Notes on an antibody Fv designed against a DUF305 domain-containing protein

The target is a DUF305 domain-containing protein from Caulifigura coniformis, and the sequence used here may cover just one domain of it.

Target sequence: MVKSMSEMNDMMAKHLGKKDPEFEKRFIDLMIPHHEGAVVMAQQALKEANRPELKKMAEEIIAAQEKEIEQLKKWRRDWYGQKQP

The site is an almost entirely helical surface, rich in glutamate, lysine and glutamine, with hydrophobic side chains set among them. The binder is an antibody Fv made of a heavy chain (HC) and a light chain (LC).

Starting design: VH: DVQLQESGPSLVKPSQTLSLTCSVTGDSVKNIDLSWIRKFPGNRLEYMGYVFSDGMKYYNPSLKSRISITRDTSKNQYYLDLNSVTTEDTATYYCANELLTYWGQGTLVTVSA VL: DIVLTQSPATLSVTPGNSVSLSCRASQSVKNYLHWYQQKSHESPRLLIKFADILESGIPSRFSGSGSGTDFTLSINSVETEDFGMYFCQQSRDMPRTFGGGTKLEIK

Predicted starting complex, target first:
Amino acid sequence: MVKSMSEMNDMMAKHLGKKDPEFEKRFIDLMIPHHEGAVVMAQQALKEANRPELKKMAEEIIAAQEKEIEQLKKWRRDWYGQKQP
Amino acid sequence: DVQLQESGPSLVKPSQTLSLTCSVTGDSVKNIDLSWIRKFPGNRLEYMGYVFSDGMKYYNPSLKSRISITRDTSKNQYYLDLNSVTTEDTATYYCANELLTYWGQGTLVTVSA
Amino acid sequence: DIVLTQSPATLSVTPGNSVSLSCRASQSVKNYLHWYQQKSHESPRLLIKFADILESGIPSRFSGSGSGTDFTLSINSVETEDFGMYFCQQSRDMPRTFGGGTKLEIK
Repeated sequence: MVKSMSEMNDMMAKHLGKKDPEFEKRFIDLMIPHHEGAVVMAQQALKEANRPELKKMAEEIIAAQEKEIEQLKKWRRDWYGQKQP
Repeated sequence: DVQLQESGPSLVKPSQTLSLTCSVTGDSVKNIDLSWIRKFPGNRLEYMGYVFSDGMKYYNPSLKSRISITRDTSKNQYYLDLNSVTTEDTATYYCANELLTYWGQGTLVTVSA
Repeated sequence: DIVLTQSPATLSVTPGNSVSLSCRASQSVKNYLHWYQQKSHESPRLLIKFADILESGIPSRFSGSGSGTDFTLSINSVETEDFGMYFCQQSRDMPRTFGGGTKLEIK
């Protein structure tokens, strides 16, 4: 489980790659679904966790990640038009 | 606890600028991402825009260049300016956090000659 | 803009009975659909976030379900304090949009 997550992180870094004219677009397009994954995990923690301190952290994760998703989506739209969410 | 309260004129003439204040207590506006929402007669709600605490903004395209959301950290207030108003801008105006989990009381603004 | 269509526009119910309110989105909002209650002369109050997560402090007789385009708010054993307007709101796409509301009233 943790090993497969590490392999996915390595794959994302490889796909992001190096500087070229599309680097920022790739960053946005990879980072949005990555952030959405964190939000999904935090939502599940709100449903299934018992410890209040973990539920509090989950709410903070959702708030922070959604804010960054909104910023990434705005940049994607402003810089490249409406090809991605 | 964070609390929000709207204030401003209840009557504005057409073609003028509607200016409202959202006063924040319980935390600094530096830590608060803020939204403005309005409710028209007939119960239609419209999301007007937001400002993140770092200054990033979003304005609903339906309001185009008429809207401005600003803040003053020394007064701990956010502001809404809506220029060139018409009677169609008559609504109850709310400020809320960006996630819409806590809201002010709302203030009715009537646009009438 | 994503259009949220709420039905019925008005729902009459006898206290103690259960009801379901519908919200349909014009395109998928995944689970980014939230439910608000607004009573006369009050501000909206968040009930359900992300389709099915009950907001802290909200009675457990409220529940949400659905994903994608079709969502339901259920109220089990309606109490007299539950009468008022109910709005769905999506936060998947900008601009964020609200449904037209369902008025819950005493039968």

Binder residues carry an HC or LC label and are numbered sequentially along each chain, without an antibody numbering scheme. Each mutant is made from the template, the best design so far, and compared with it. All structures and binding outcomes here come from computation, and none has been measured. The starting design has no reliably modelled position on the target, so its contacts are unknown.

Mutant 1. HC L99N + LC R92D puts a small amide in place of a CDR-H3 leucine and reverses a charge in CDR-L3. Neither original residue can be assigned a partner on the target. Predicted affinity decreases. The mutant's placement is also uncertain, so contacts offer no explanation, and the effects of the two edits cannot be separated.

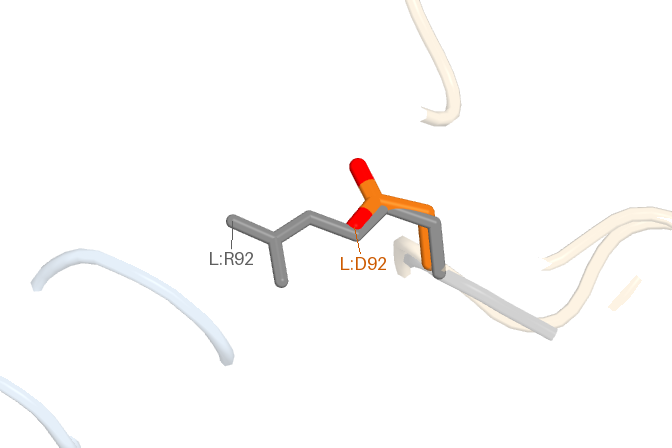
Close-up of LC R92D, with the old binder laid onto the new pose and no target residue near enough to draw; throughout the close-ups, old side chains are gray, new ones orange and target residues blue. Only one of the repeated predictions is pictured each time, with dashes for its possible hydrogen bonds; some don't hold up in repeat predictions, and the text doesn't count them.

Mutant 2. HC D54N removes a negative charge from CDR-H2 while keeping the size and shape of the aspartate, whose contacts are unknown. The edit is predicted to be deleterious. No dependable binding mode emerges. Since the two side chains are so alike, the result may reflect a preference for the carboxylate here.

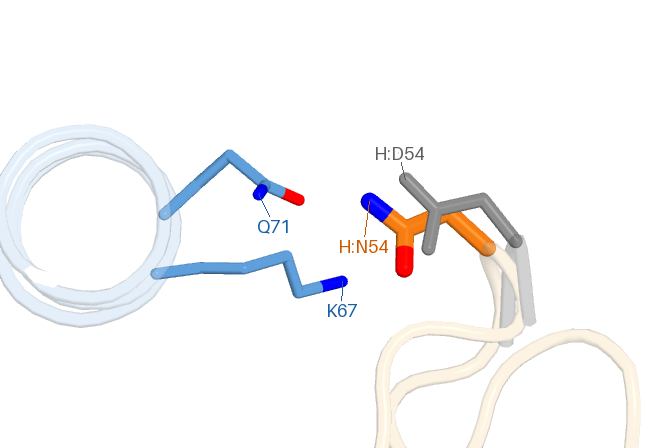
HC D54N, shown with target K67 and Q71.

Mutant 3. HC F52K exchanges an aromatic ring in CDR-H2, with no established contacts, for a flexible, positively charged chain. The modelled interaction gets weaker. The complex remains poorly defined, so the loss of a flat packing surface is only a possible reason.

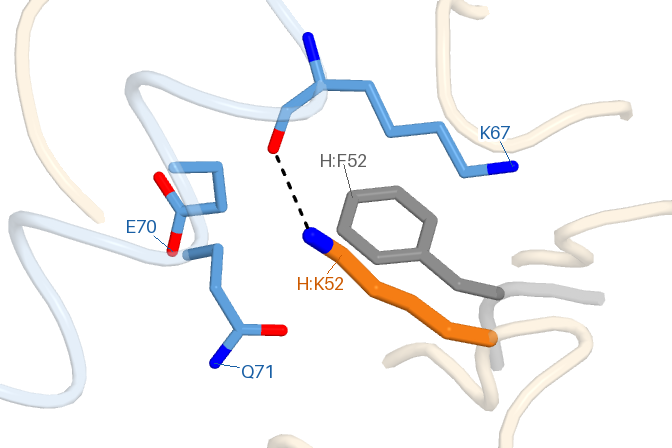
HC F52K, shown with target K67, E70 and Q71.

Mutant 4. HC K57P replaces a CDR-H2 lysine that has no known partner. This is expected to reduce affinity, and the starting design stays as the template. The Fv again lacks a clear position on the target. Proline restricts the backbone and removes its amide hydrogen, which may distort this stretch of the chain.

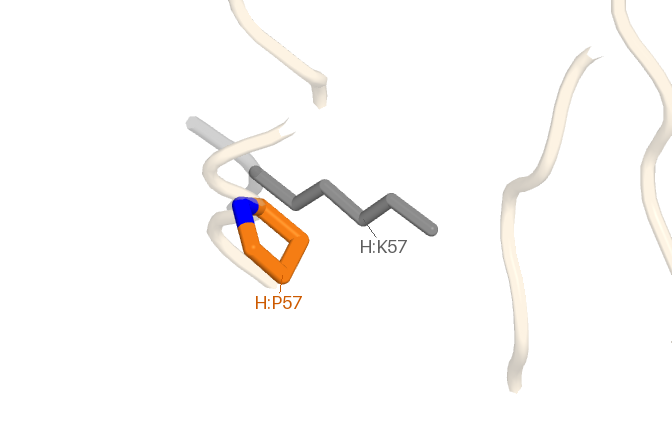
HC K57P, with no target residue close enough to be drawn.

Mutant 5. HC K57F + HC L99M puts an aromatic ring at that same CDR-H2 position and a more flexible hydrophobic chain in CDR-H3. The contacts of both old residues are undefined. Predicted affinity increases, and the Fv now takes up a well-defined position. HC F57 forms a backbone hydrogen bond with target K74, while HC M99 rests against target A63. Methionine may adapt better than branched leucine to the shallow surface around an alanine. The backbone bond does not explain a need for phenylalanine, and neither edit is tested alone. Both are carried into the new template.

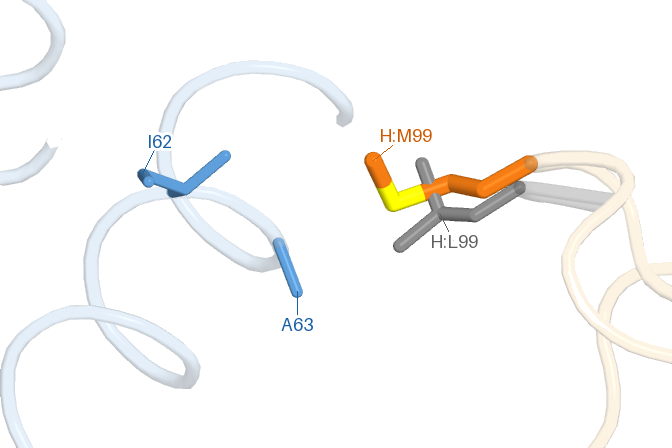
HC L99M, shown with target I62 and A63.

Mutant 6. HC D33S + LC Y32G shortens a side chain in the first CDR of each chain. In the template, HC D33 lies against target K67 and forms a salt bridge with it, while LC Y32 leans on target E66 and hydrogen bonds to it. The pair is predicted to be strongly deleterious, and the binding mode becomes uncertain. Serine cannot supply the charge and glycine has no side chain, so the likely cause is lost contact with these adjacent target residues, although each edit's share is unknown.

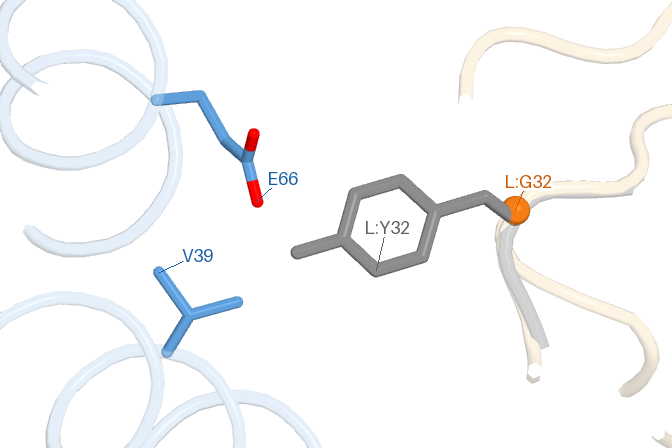
LC Y32G, laid onto the template's pose, with target V39 and E66.

Mutant 7. LC D52I substitutes a branched hydrocarbon for the CDR-L2 aspartate that touches target K47 and forms a salt bridge with it. Predicted affinity decreases sharply. The Fv can no longer be placed reliably. Isoleucine could in principle lie along the stem of a lysine, but it cannot pair with the charged tip, which suggests that the salt bridge is the valuable part.

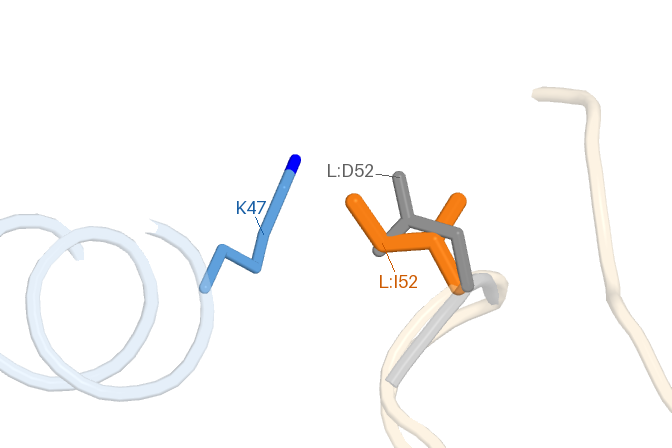
LC D52I, laid onto the template's pose, with target K47.

Mutant 8. LC N31L swaps a CDR-L1 amide, hydrogen bonded to target Q43, for a nonpolar side chain of similar size. The modelled interaction gets much weaker, leaving no trustworthy structure from which to read contacts. The leucine side chain cannot form hydrogen bonds, so this position probably needs a polar partner for the glutamine.

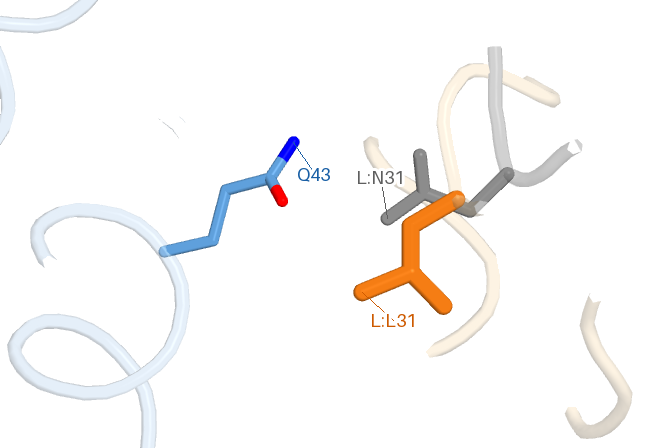
LC N31L, shown with target Q43.

Mutant 9. HC D54R + LC D52K turns two acidic residues basic. HC D54 hydrogen bonds to target Q71, and LC D52 is the salt-bridge partner of target K47. Together the edits are expected to reduce affinity greatly, and the complex loses its defined arrangement. LC K52 would probably repel target K47, while arginine may be too long to preserve the bond to target Q71. Both readings agree with mutants 2 and 7, where each aspartate is replaced separately.

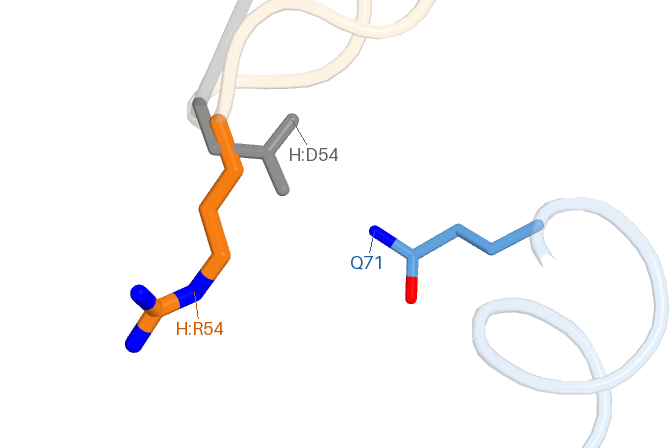
HC D54R, laid onto the template's pose, with target Q71.

Mutant 10. HC T101S + LC D52S introduces serine in CDR-H3 and CDR-L2. HC T101 has no consistent contact with the target, whereas LC D52 pairs with target K47. A large decrease in predicted affinity follows, and the Fv's placement is unclear. The LC edit is the likelier cause, although an indirect effect of the HC edit remains possible. Hydrophobic, basic and small polar replacements of LC D52 have now all accompanied large losses, pointing to a need for its negative charge.

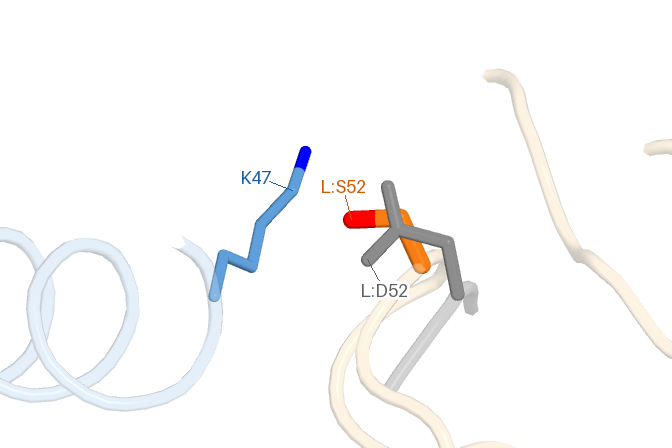
LC D52S, shown with target K47.

Mutant 11. LC F50Y + LC I53V adds a hydroxyl to one CDR-L2 residue and trims a carbon from another. LC F50 sits against target Q43 and I62, and LC I53 covers target Q43, L46 and K47. The combination is predicted to be highly deleterious, with no settled binding mode. This patch may demand a close fit: the hydroxyl could be crowded or buried without a partner, valine could leave a gap, or both.

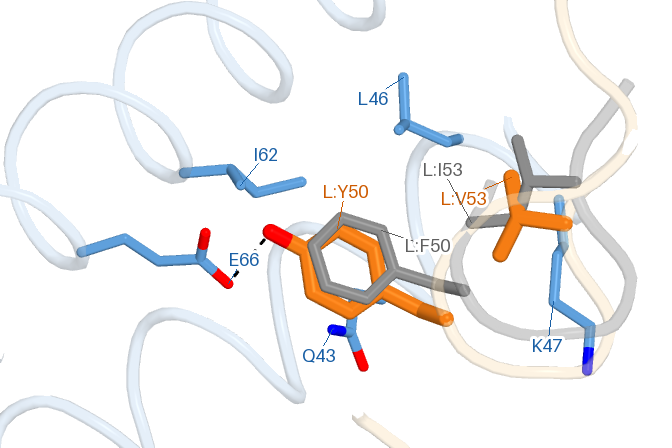
LC F50Y + LC I53V, shown with target Q43, L46, K47, I62 and E66.

Mutant 12. LC F50M changes only the ring that contacts target Q43 and I62, keeping the position hydrophobic. The modelled interaction becomes far weaker, and new contacts cannot be assigned. Hydrophobicity alone appears insufficient here. The rigid, flat face of phenylalanine probably fits the helical surface in a way that a flexible methionine cannot.

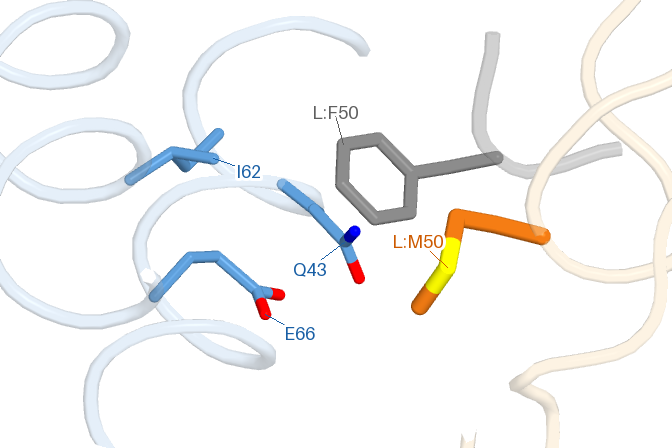
LC F50M, shown with target Q43, I62 and E66.

Mutant 13. HC S53N + HC E98W enlarges a CDR-H2 serine that hydrogen bonds to target K67 and replaces a CDR-H3 glutamate that makes no lasting contact. Predicted affinity increases substantially. HC N53 keeps the bond to target K67, and HC W98 now lies against target E70. Elsewhere, LC D52 loses its close packing with target K47. Tryptophan plausibly helps by adding a broad contact surface and removing a negative charge near an acidic residue, but its effect is not isolated from that of the asparagine. Both edits enter the template.

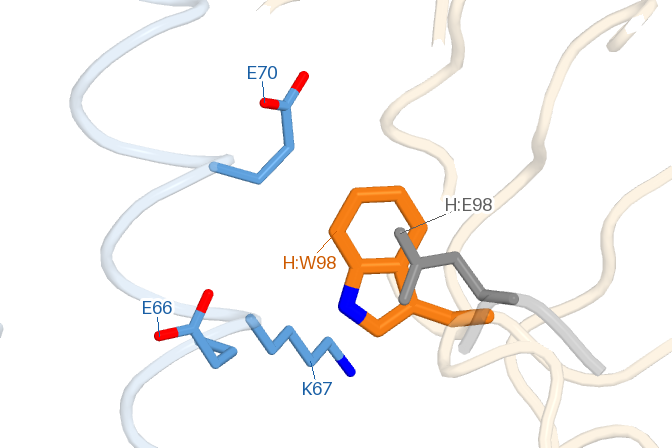
HC E98W, shown with target E66, K67 and E70.

Mutant 14. HC M56D + LC I53Q makes two hydrophobic positions polar. HC M56, in CDR-H2, nestles among target Q71, K74 and W75, while LC I53 meets target Q43, L46 and K47. These edits are expected to reduce affinity markedly. HC D56 hydrogen bonds to target Q71 but gives up the methionine's packing, and LC Q53 only grazes the isoleucine's former partners. HC W98 gains contact with target K67, HC M99 loses contact with target E66, and LC E55 is no longer close to the like-charged target E59. The new hydrogen bond and other gains apparently cannot make up for lost nonpolar contact at both ends of the site.

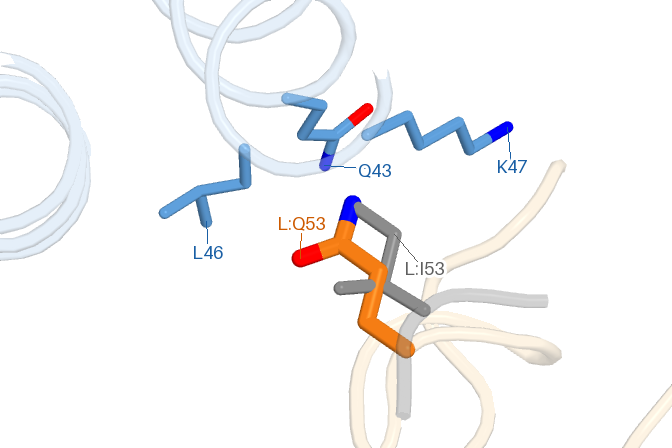
LC I53Q, shown with target Q43, L46 and K47.

Mutant 15. HC N53F + LC I53Q puts a ring in place of the asparagine bonded to target K67, and again replaces the isoleucine lying across target Q43, L46 and K47. Predicted affinity drops steeply, and the Fv's orientation becomes unreliable. Phenylalanine cannot keep a side-chain hydrogen bond to the lysine. However, LC I53Q is shared with mutant 14 and could account for much of the loss, so the evidence against HC N53F itself is limited.

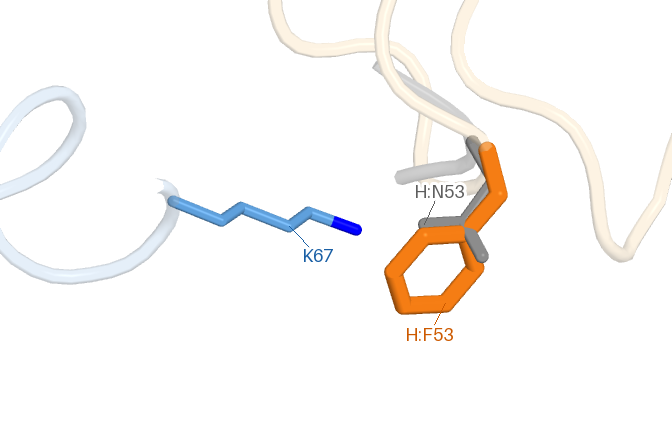
HC N53F, laid onto the template's pose, with target K67.

Mutant 16. HC F57K + HC M99N restores the original CDR-H2 lysine and puts an amide in CDR-H3. In the current template, HC F57 only brushes target K74, and HC M99 rests on target E66. The pair is predicted to be about neutral and is not carried forward. HC K57 likewise just reaches target K74, and HC N99 makes marginal contact with target A63. LC Y32 loses its hydrogen bond and packing with target E66, while HC W98 gains contact with target K67, perhaps in compensation. The positions edited in mutant 5 thus seem fairly tolerant in this background.

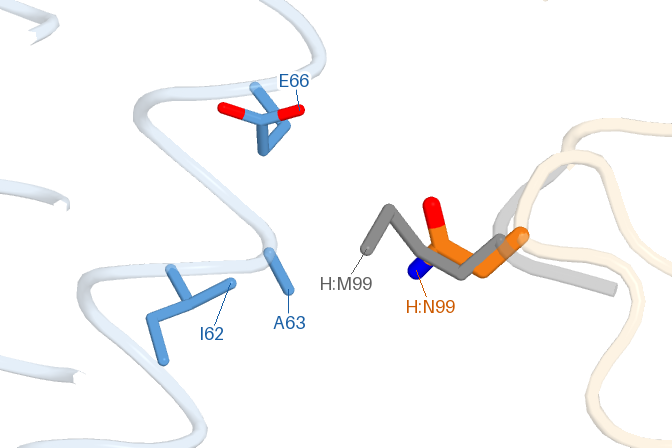
HC M99N, shown with target I62, A63 and E66.

Mutant 17. LC Y32K places a positive charge in CDR-L1, where the tyrosine touches target E66 and hydrogen bonds to it. The edit is predicted to be beneficial and joins the template. LC K32 forms salt bridges with target E36 and E66, while LC R92 gives up its own bridge to target E36. HC W98 adds contact with target K67, and HC M99 with target A63. The gain probably comes from a long, cationic side chain reaching between neighboring carboxylates, something the glycine of mutant 6 cannot offer.

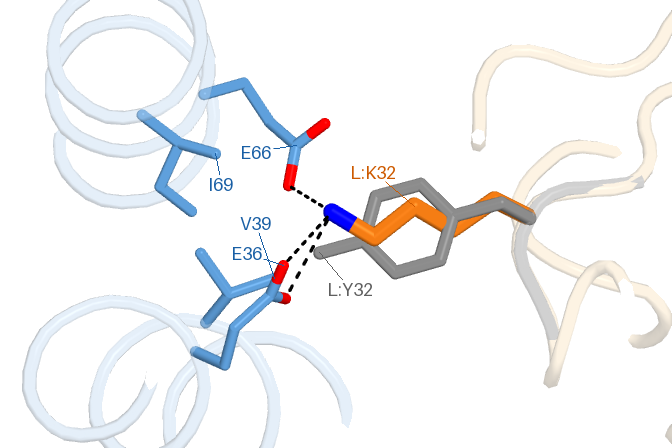
LC Y32K, shown with target E36, V39, E66 and I69.

The best design overall is mutant 17, which carries HC S53N + HC K57F + HC E98W + HC L99M + LC Y32K. Its predicted affinity is far higher than that of the starting design, and its interface is modelled with confidence.

Final design: VH: DVQLQESGPSLVKPSQTLSLTCSVTGDSVKNIDLSWIRKFPGNRLEYMGYVFNDGMFYYNPSLKSRISITRDTSKNQYYLDLNSVTTEDTATYYCANWMLTYWGQGTLVTVSA VL: DIVLTQSPATLSVTPGNSVSLSCRASQSVKNKLHWYQQKSHESPRLLIKFADILESGIPSRFSGSGSGTDFTLSINSVETEDFGMYFCQQSRDMPRTFGGGTKLEIK

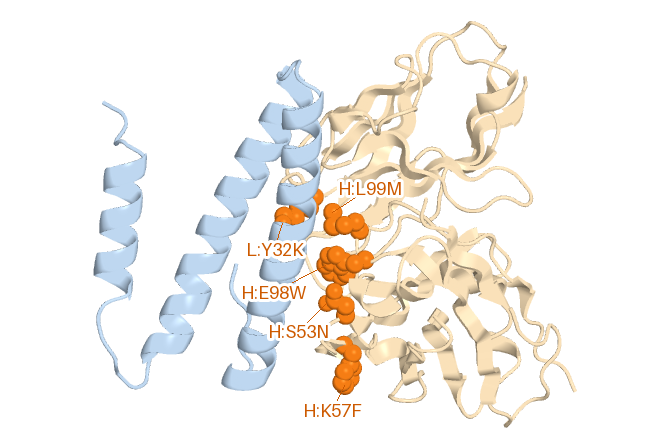
The whole final complex, with the target in pale blue, the binder in pale orange and the side chains that differ from the start as orange spheres.

Against this target, the predictions favor matched charges and hydrogen bonds around well-fitted nonpolar contacts. Acidic HC D33 and LC D52 meet target K67 and K47, respectively. Basic LC K32 pairs with target E36 and E66, and the untested framework residue LC K49 with target E59. Short polar side chains suit LC N31, HC N53 and HC D54, which bond in turn to target Q43, K67 and Q71. HC Y50, also untested, bonds to target E70.

For packing, the predictions favor the phenyl ring of LC F50 against target Q43, I62 and E66, and an aromatic HC F52 over target K67, E70 and Q71. Combined edits also support a branched hydrophobic LC I53 beside target L46, a flexible nonpolar HC M56 beside target W75, and the broad ring of HC W98 across target K67 and E70. HC positions 57 and 99 appear less demanding. The changes to avoid are removing or reversing the interface aspartates' charges, especially at LC D52, making hydrogen-bonding residues nonpolar, and reshaping or adding polarity to the main hydrophobic contacts, where even conservative edits in CDR-L2 greatly reduce predicted affinity.